Scientist: A helical tyrosine sits amid arginines and lysines on our target, small ribosomal subunit protein uS15. The target's sequence is: MARMHTRKKGKSGSRRPIARIPPSWVQYSKDDISGLVLKFANEGKNPAQIGQILRDEYGIPSTKVIAGKTVSQILKDASQLGKFPPDLISLIKSAVNLRKHLKENPRDLSNKRELSNTESKIRRLVRYYHEVKKLPRDWYYEPEKAALLVK

The starting design, a 68-residue minibinder, is: GGEEEMEFFEFLMKIMREEAEELGISEEDLEEGLQIFKTAYEENGATIEELLDIYDEILEYFKEKANQ

Here is the predicted structure of the unmutated complex.
Amino acid sequence: MARMHTRKKGKSGSRRPIARIPPSWVQYSKDDISGLVLKFANEGKNPAQIGQILRDEYGIPSTKVIAGKTVSQILKDASQLGKFPPDLISLIKSAVNLRKHLKENPRDLSNKRELSNTESKIRRLVRYYHEVKKLPRDWYYEPEKAALLVK
Amino acid sequence: GGEEEMEFFEFLMKIMREEAEELGISEEDLEEGLQIFKTAYEENGATIEELLDIYDEILEYFKEKANQ
Repeated sequence: MARMHTRKKGKSGSRRPIARIPPSWVQYSKDDISGLVLKFANEGKNPAQIGQILRDEYGIPSTKVIAGKTVSQILKDASQLGKFPPDLISLIKSAVNLRKHLKENPRDLSNKRELSNTESKIRRLVRYYHEVKKLPRDWYYEPEKAALLVK
Repeated sequence: GGEEEMEFFEFLMKIMREEAEELGISEEDLEEGLQIFKTAYEENGATIEELLDIYDEILEYFKEKANQ
């Protein structure tokens, strides 16, 4: 008749053929989810396929609940960022976060100095990427516009 | 490092000279800073972010010298 389903509780409990799929209780950060979306997009998957893969293979029922963005929004934001070198984007994200923190904590002199240093690094890297033509020639770092770019 | 890191290192060497001249740094102090930067790059193998960190430290050294 129907074979009794073996209880999976206990020491291992996992099925070997599907052990590569993370358990649904494993929490993914916003950055983890965005990375997965971009990985599958680079493999040629469309947003509907990516959402299905995240749900079925990774146990992520909704990127909006966990990451605050739909799959399509993540891809749209990334296509705007795809014109920019990743190290530059990383520095810009750091500067945006520091500016957000300093808006609420204006007396934090340590982070104020760190913001100044970060923005100097951004400006030097922008100059370099203009010279090697990896950045649009008319683009310049403007903190308020940069915040919109990385959101 | 790689070819990209070497190209960026050479770029930073170029702009370090420009920024030292704007600060009025002596040629002796500039050459010392350039040598420190070269040594750090050659001995440590630096990423682009690490090169930016090292560059900032040397630039702060120049600013302190300019204020003496």

How do they meet?

Colleague: That tyrosine, the target's Tyr128, lies against Phe8 and Phe11 in the binder's first helix, while the binder's third helix faces target Lys121 and Arg124. All these structures and outcomes are predictions, untested by experiment. Each variant carries swaps in the binder and is compared with the parent, the best design so far.

Scientist: Assess whether F8H with I15L damages binding.

Colleague: It does; predicted binding suffers badly. In the parent's first helix, Phe8 rests against target Leu125 and Tyr128, and Ile15 against target Arg124. The variant cannot be placed reliably, and either swap could be responsible.

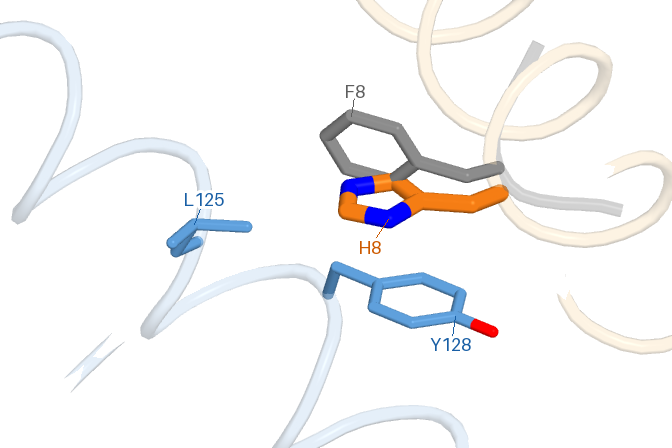
F8H beside target Leu125 and Tyr128, with the old side chain gray, the new one orange and target residues blue. In every panel, a dashed line is a polar contact in that particular model; a bond that most other predictions lack is treated as absent in the text.

Scientist: Would G1S with F8H bind any differently from the parent?

Colleague: Yes, far more weakly, as modelled, and with an uncertain position. The binder's Gly1, in a loop, has no lasting target contact, so I suspect the smaller, more polar histidine replaces phenylalanine poorly.

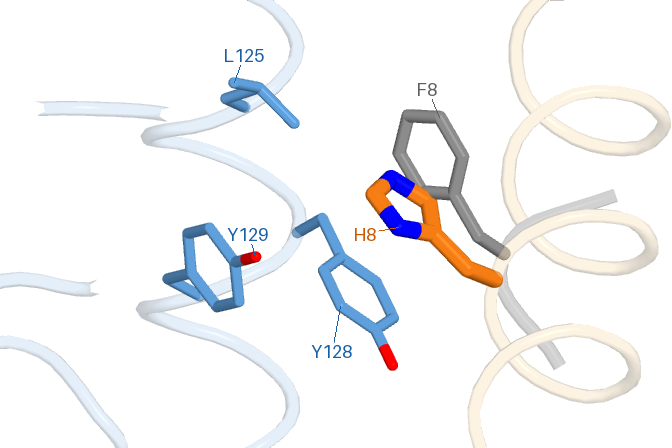
F8H with target Leu125, Tyr128 and Tyr129.

Scientist: Is E4Q with F8H better, worse or a tie?

Colleague: Far worse in the prediction, with no dependable placement. Besides changing Phe8, this removes the charge that lets the binder's first-helix Glu4 form a salt bridge with target Lys134.

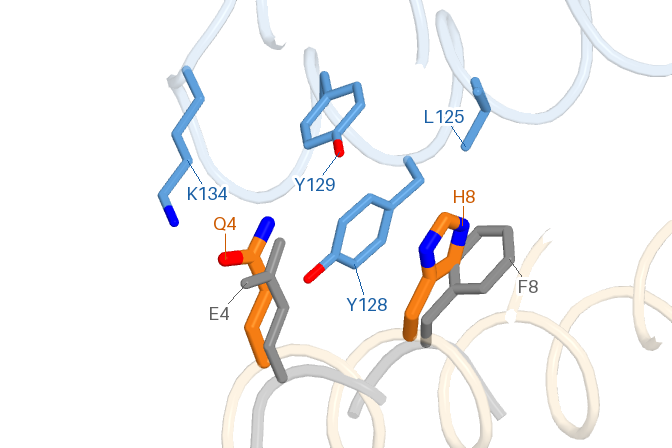
F8H and E4Q with target Leu125, Tyr128, Tyr129 and Lys134.

Scientist: Would E4Q with E7Q make a stronger or weaker binder?

Colleague: Weaker, as computed, and its position is unclear. The binder's Glu7, a turn along from Glu4, only grazes target Tyr128 and Val132. Neutralizing both glutamates may reduce attraction to this positively charged site.

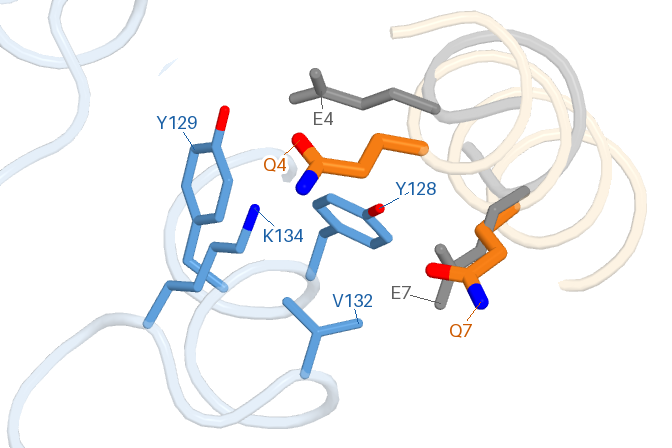
E4Q and E7Q with target Tyr128, Tyr129, Val132 and Lys134.

Scientist: Does E7R with L52I hurt binding?

Colleague: Yes, it hurts predicted binding. Arg7 brushes target Tyr128, and third-helix Ile52 keeps leucine's contact with target Lys121. The binder's Glu4 gains packing and a hydrogen bond with Tyr128, but its Ile15 and Asp56 lose their packing against target Arg124 and Lys121, respectively. Perhaps isoleucine's branching near the backbone disturbs the fit.

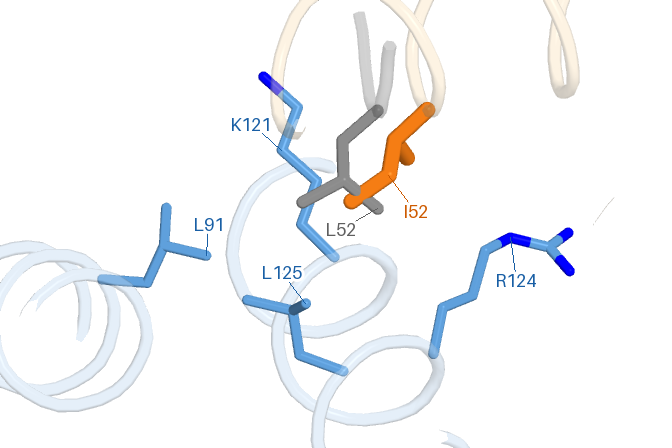
L52I with target Leu91, Lys121, Arg124 and Leu125.

Scientist: True or false: I15W with L52W would boost affinity.

Colleague: False; predicted affinity falls sharply. No reliable arrangement emerges. The parent's Ile15 and Leu52 nestle against target Arg124 and Lys121, where tryptophans may be too bulky.

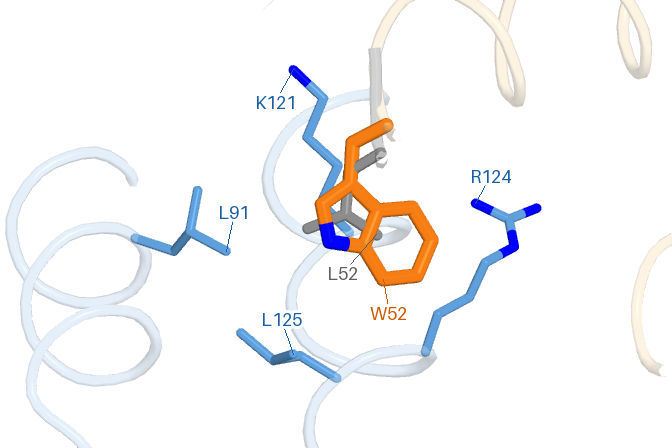
L52W laid onto the parent's pose, with target Leu91, Lys121, Arg124 and Leu125.

Scientist: Assess whether L52Y with D53L damages binding.

Colleague: It does, severely, in the model, leaving the placement uncertain. Leucine cannot keep the salt bridge from the binder's Asp53 to target Lys121, and tyrosine may crowd the spot where Leu52 meets that same lysine.

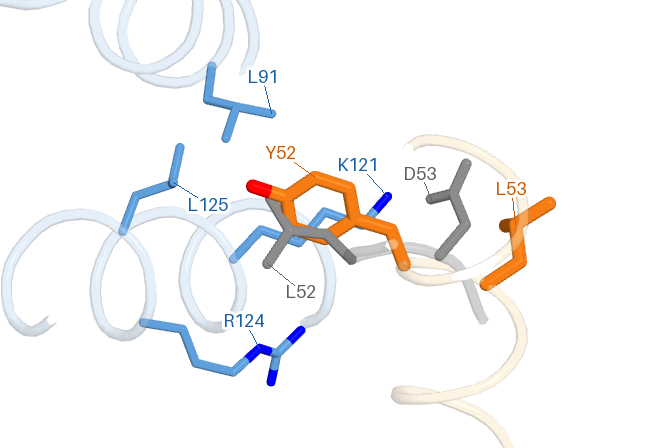
L52Y and D53L with target Leu91, Lys121, Arg124 and Leu125.

Scientist: Would E18V with L52I change binding?

Colleague: Yes, it is expected to be much weaker, with no trustworthy pose. Valine cannot pair with target Arg127 as the binder's first-helix Glu18 does, which may compound a poorer fit of Ile52 at target Lys121.

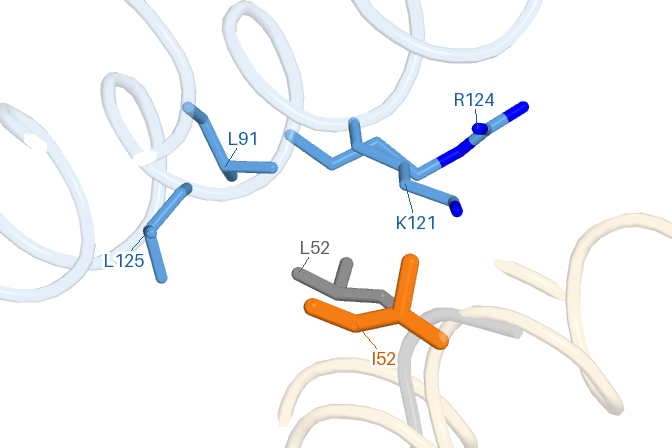
L52I laid onto the parent's pose, with target Leu91, Lys121, Arg124 and Leu125.

Scientist: Better, worse or a tie for E4L with F11H?

Colleague: Far worse, as predicted, and the complex is poorly defined. The binder's Phe11 lies across target Arg127, Tyr128 and Glu131. Histidine may cover that surface less well, while Leu4 has no charge to offer target Lys134.

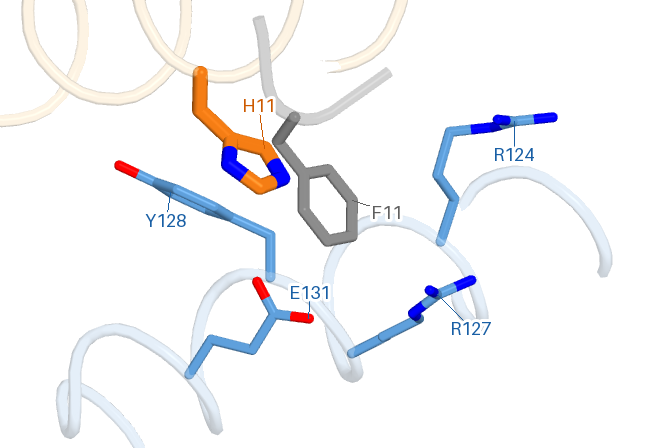
F11H with target Arg124, Arg127, Tyr128 and Glu131.

Scientist: With K14R and D56S, would you call the binder stronger or weaker?

Colleague: Stronger, by prediction, and this becomes the parent. First-helix Arg14 keeps lysine's salt bridge to target Glu131, though it approaches the like-charged target Arg127. Third-helix Ser56 only skims target Lys121 and Arg124, giving up aspartate's packing on the former and salt bridge to the latter. These contacts don't explain the gain.

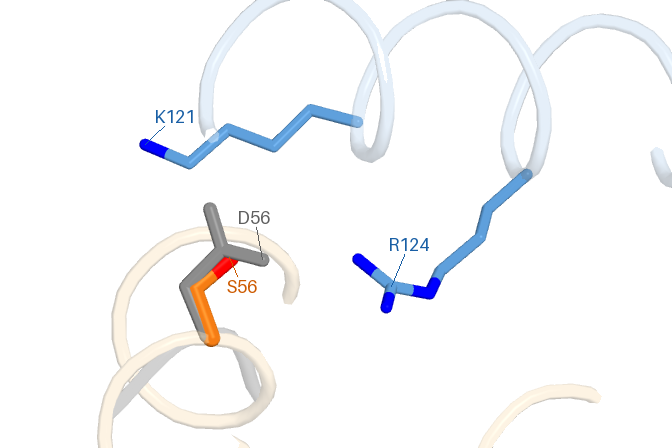
D56S with target Lys121 and Arg124, the old binder laid onto the new pose.

Scientist: Does I15L with E32K hurt binding?

Colleague: No, modelled binding is essentially unchanged, so the parent stays. Leu15 meets target Arg124 as isoleucine does, and binder position 32, in the second helix, makes no steady contact either way. That points toward F8H as the problem in the first variant.

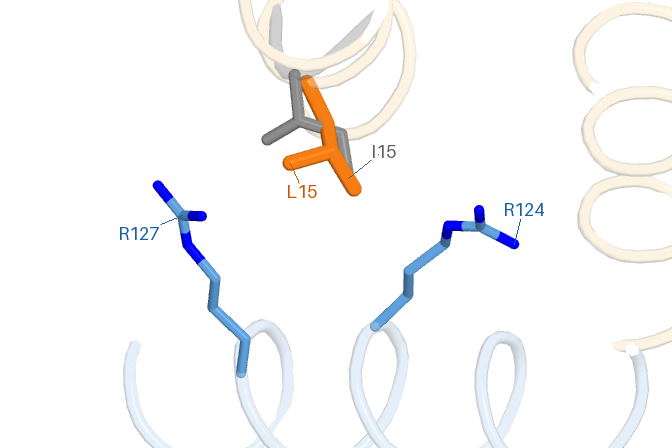
I15L with target Arg124 and Arg127.

Scientist: True or false: F8H with E49L would boost affinity.

Colleague: False; computed affinity goes down. His8 keeps target Tyr128 but loses Leu125. Unlike the unengaged Glu49, third-helix Leu49 reaches target Asp87 and Leu91, and the binder's Ile48 gains contact with target Asp87 and Leu125. That packing apparently cannot make up for losing the phenylalanine.

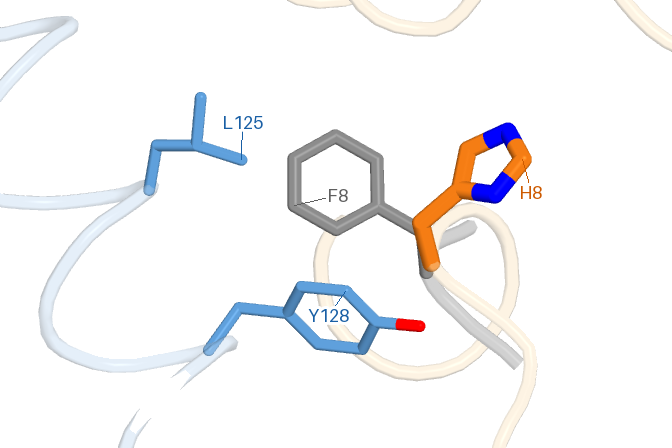
F8H with target Leu125 and Tyr128.

Scientist: Assess whether I15A with L52E damages binding.

Colleague: It does; predicted binding suffers greatly. The short Ala15 loses isoleucine's contact with target Arg124. Glu52 still lies against target Lys121, but forms no salt bridge despite the opposite charge. Both positions seem to need more nonpolar surface.

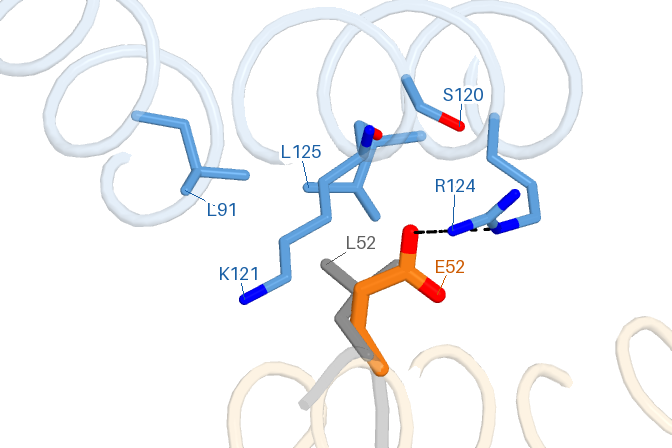
L52E with target Leu91, Ser120, Lys121, Arg124 and Leu125.

Scientist: Would I15L with E49L bind any differently?

Colleague: Yes, more strongly in the model, and both swaps join the parent. Leu15 preserves the contact with target Arg124. Leu49 settles against target Asp87 and Leu91, and the binder's Ile48 also reaches Asp87. Leucine plausibly covers that patch without the repulsion glutamate would meet from aspartate. Given the earlier tie involving I15L, E49L is the likelier contributor, though no variant isolates it.

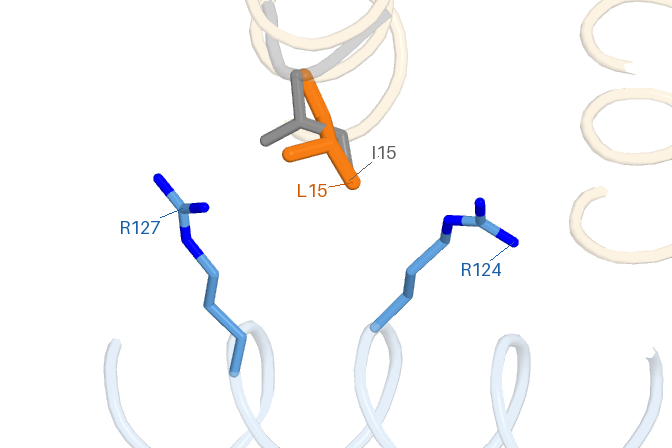
I15L with target Arg124 and Arg127.

Scientist: Tag G1S with M6R as better, worse or a tie.

Colleague: A predicted tie, so neither is kept. Neither the binder's first residue nor position 6 in its first helix engages the target, before or after.

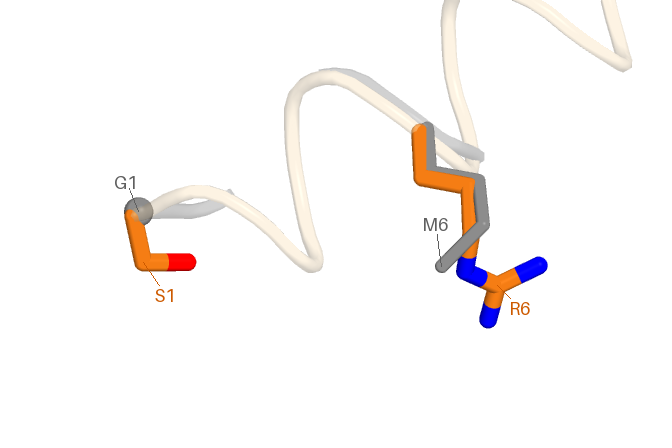
G1S and M6R, with no target residue near enough to draw.

Scientist: Would E4A with L49G give a stronger or weaker binder?

Colleague: Weaker, as modelled. Ala4 loses the salt bridge to target Lys134 and merely grazes Tyr128. Gly49 gives up target Asp87 and Leu91, and the binder's Ile48 loses Asp87 too. Either loss could matter, and glycine may also loosen the helix.

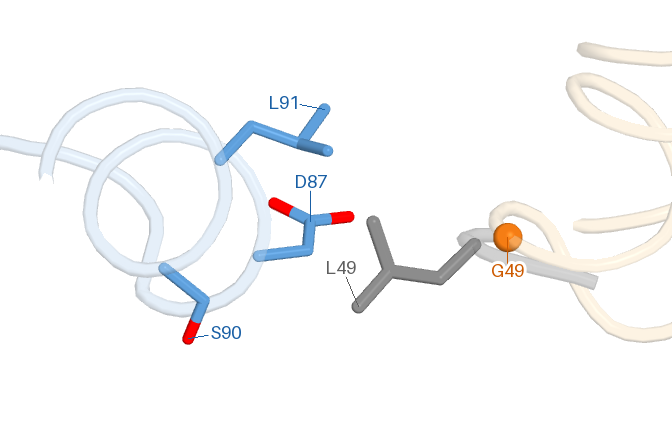
L49G with target Asp87, Ser90 and Leu91.

Scientist: Does F8H with A46L hurt binding?

Colleague: Yes, predicted binding drops. Binder position 46, in a loop, stays unengaged, and His8 touches target Leu125 and Tyr128 as Phe8 does. The contacts alone don't explain it, but histidine's polarity would fit the decline in every variant carrying F8H.

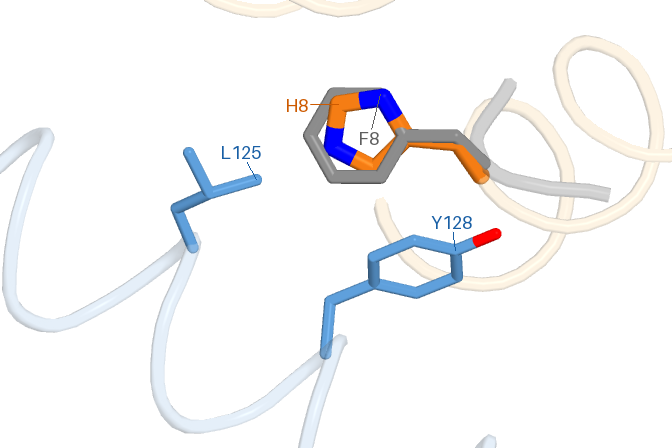
F8H with target Leu125 and Tyr128.

Scientist: True or false: M6R with T47N would boost affinity.

Colleague: False; expected affinity stays level, and the parent stands. Binder position 6 and loop position 47 have no lasting target contact with either their old or new side chains.

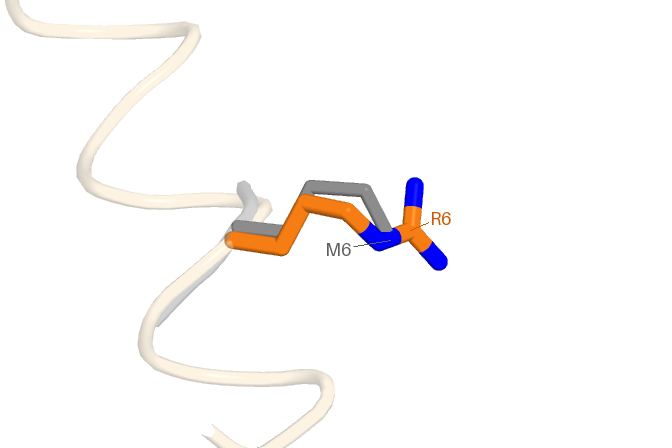
M6R, with no target residue near enough to draw.

Scientist: Which design comes out best overall?

Colleague: The one carrying K14R, I15L, E49L and D56S. It is predicted to be far better than the start, with a confidently modelled interface. Its sequence is: GGEEEMEFFEFLMRLMREEAEELGISEEDLEEGLQIFKTAYEENGATILELLDIYSEILEYFKEKANQ

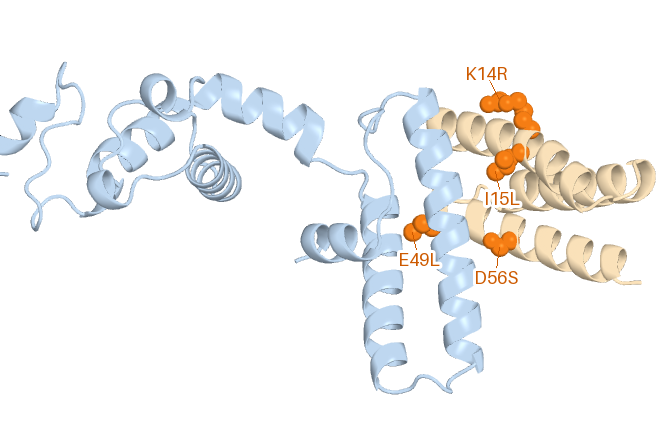
The final complex, with the target pale blue, the binder pale orange and side chains that differ from the start as orange spheres.

Scientist: What does this target want from a binder?

Colleague: The predictions favor a nonpolar face spread over two helices. In the first, keep Phe8 and Phe11 around target Tyr128, with leucine or isoleucine at 15 against target Arg124. In the third, they favor Leu52 against target Lys121 and Leu125, and Leu49 against target Asp87 and Leu91, with the binder's Ile48 and Tyr55 adding packing.

Around that face, they favor complementary charges: binder Glu4 with target Lys134, Arg14 with target Glu131, Glu18 with target Arg127, and Asp53 with target Lys121. The binder's Glu19 and Glu60 also pair with target Arg124 and Arg113, though no swap probes them. Not every salt bridge is needed, since the best design has serine at 56.

Because the swaps come in pairs, individual preferences remain inferences. Still, the predictions argue against histidine at binder positions 8 or 11, very small or bulky residues at 15, replacing Leu52, glycine at 49, and removing the acids at 4, 18 or 53.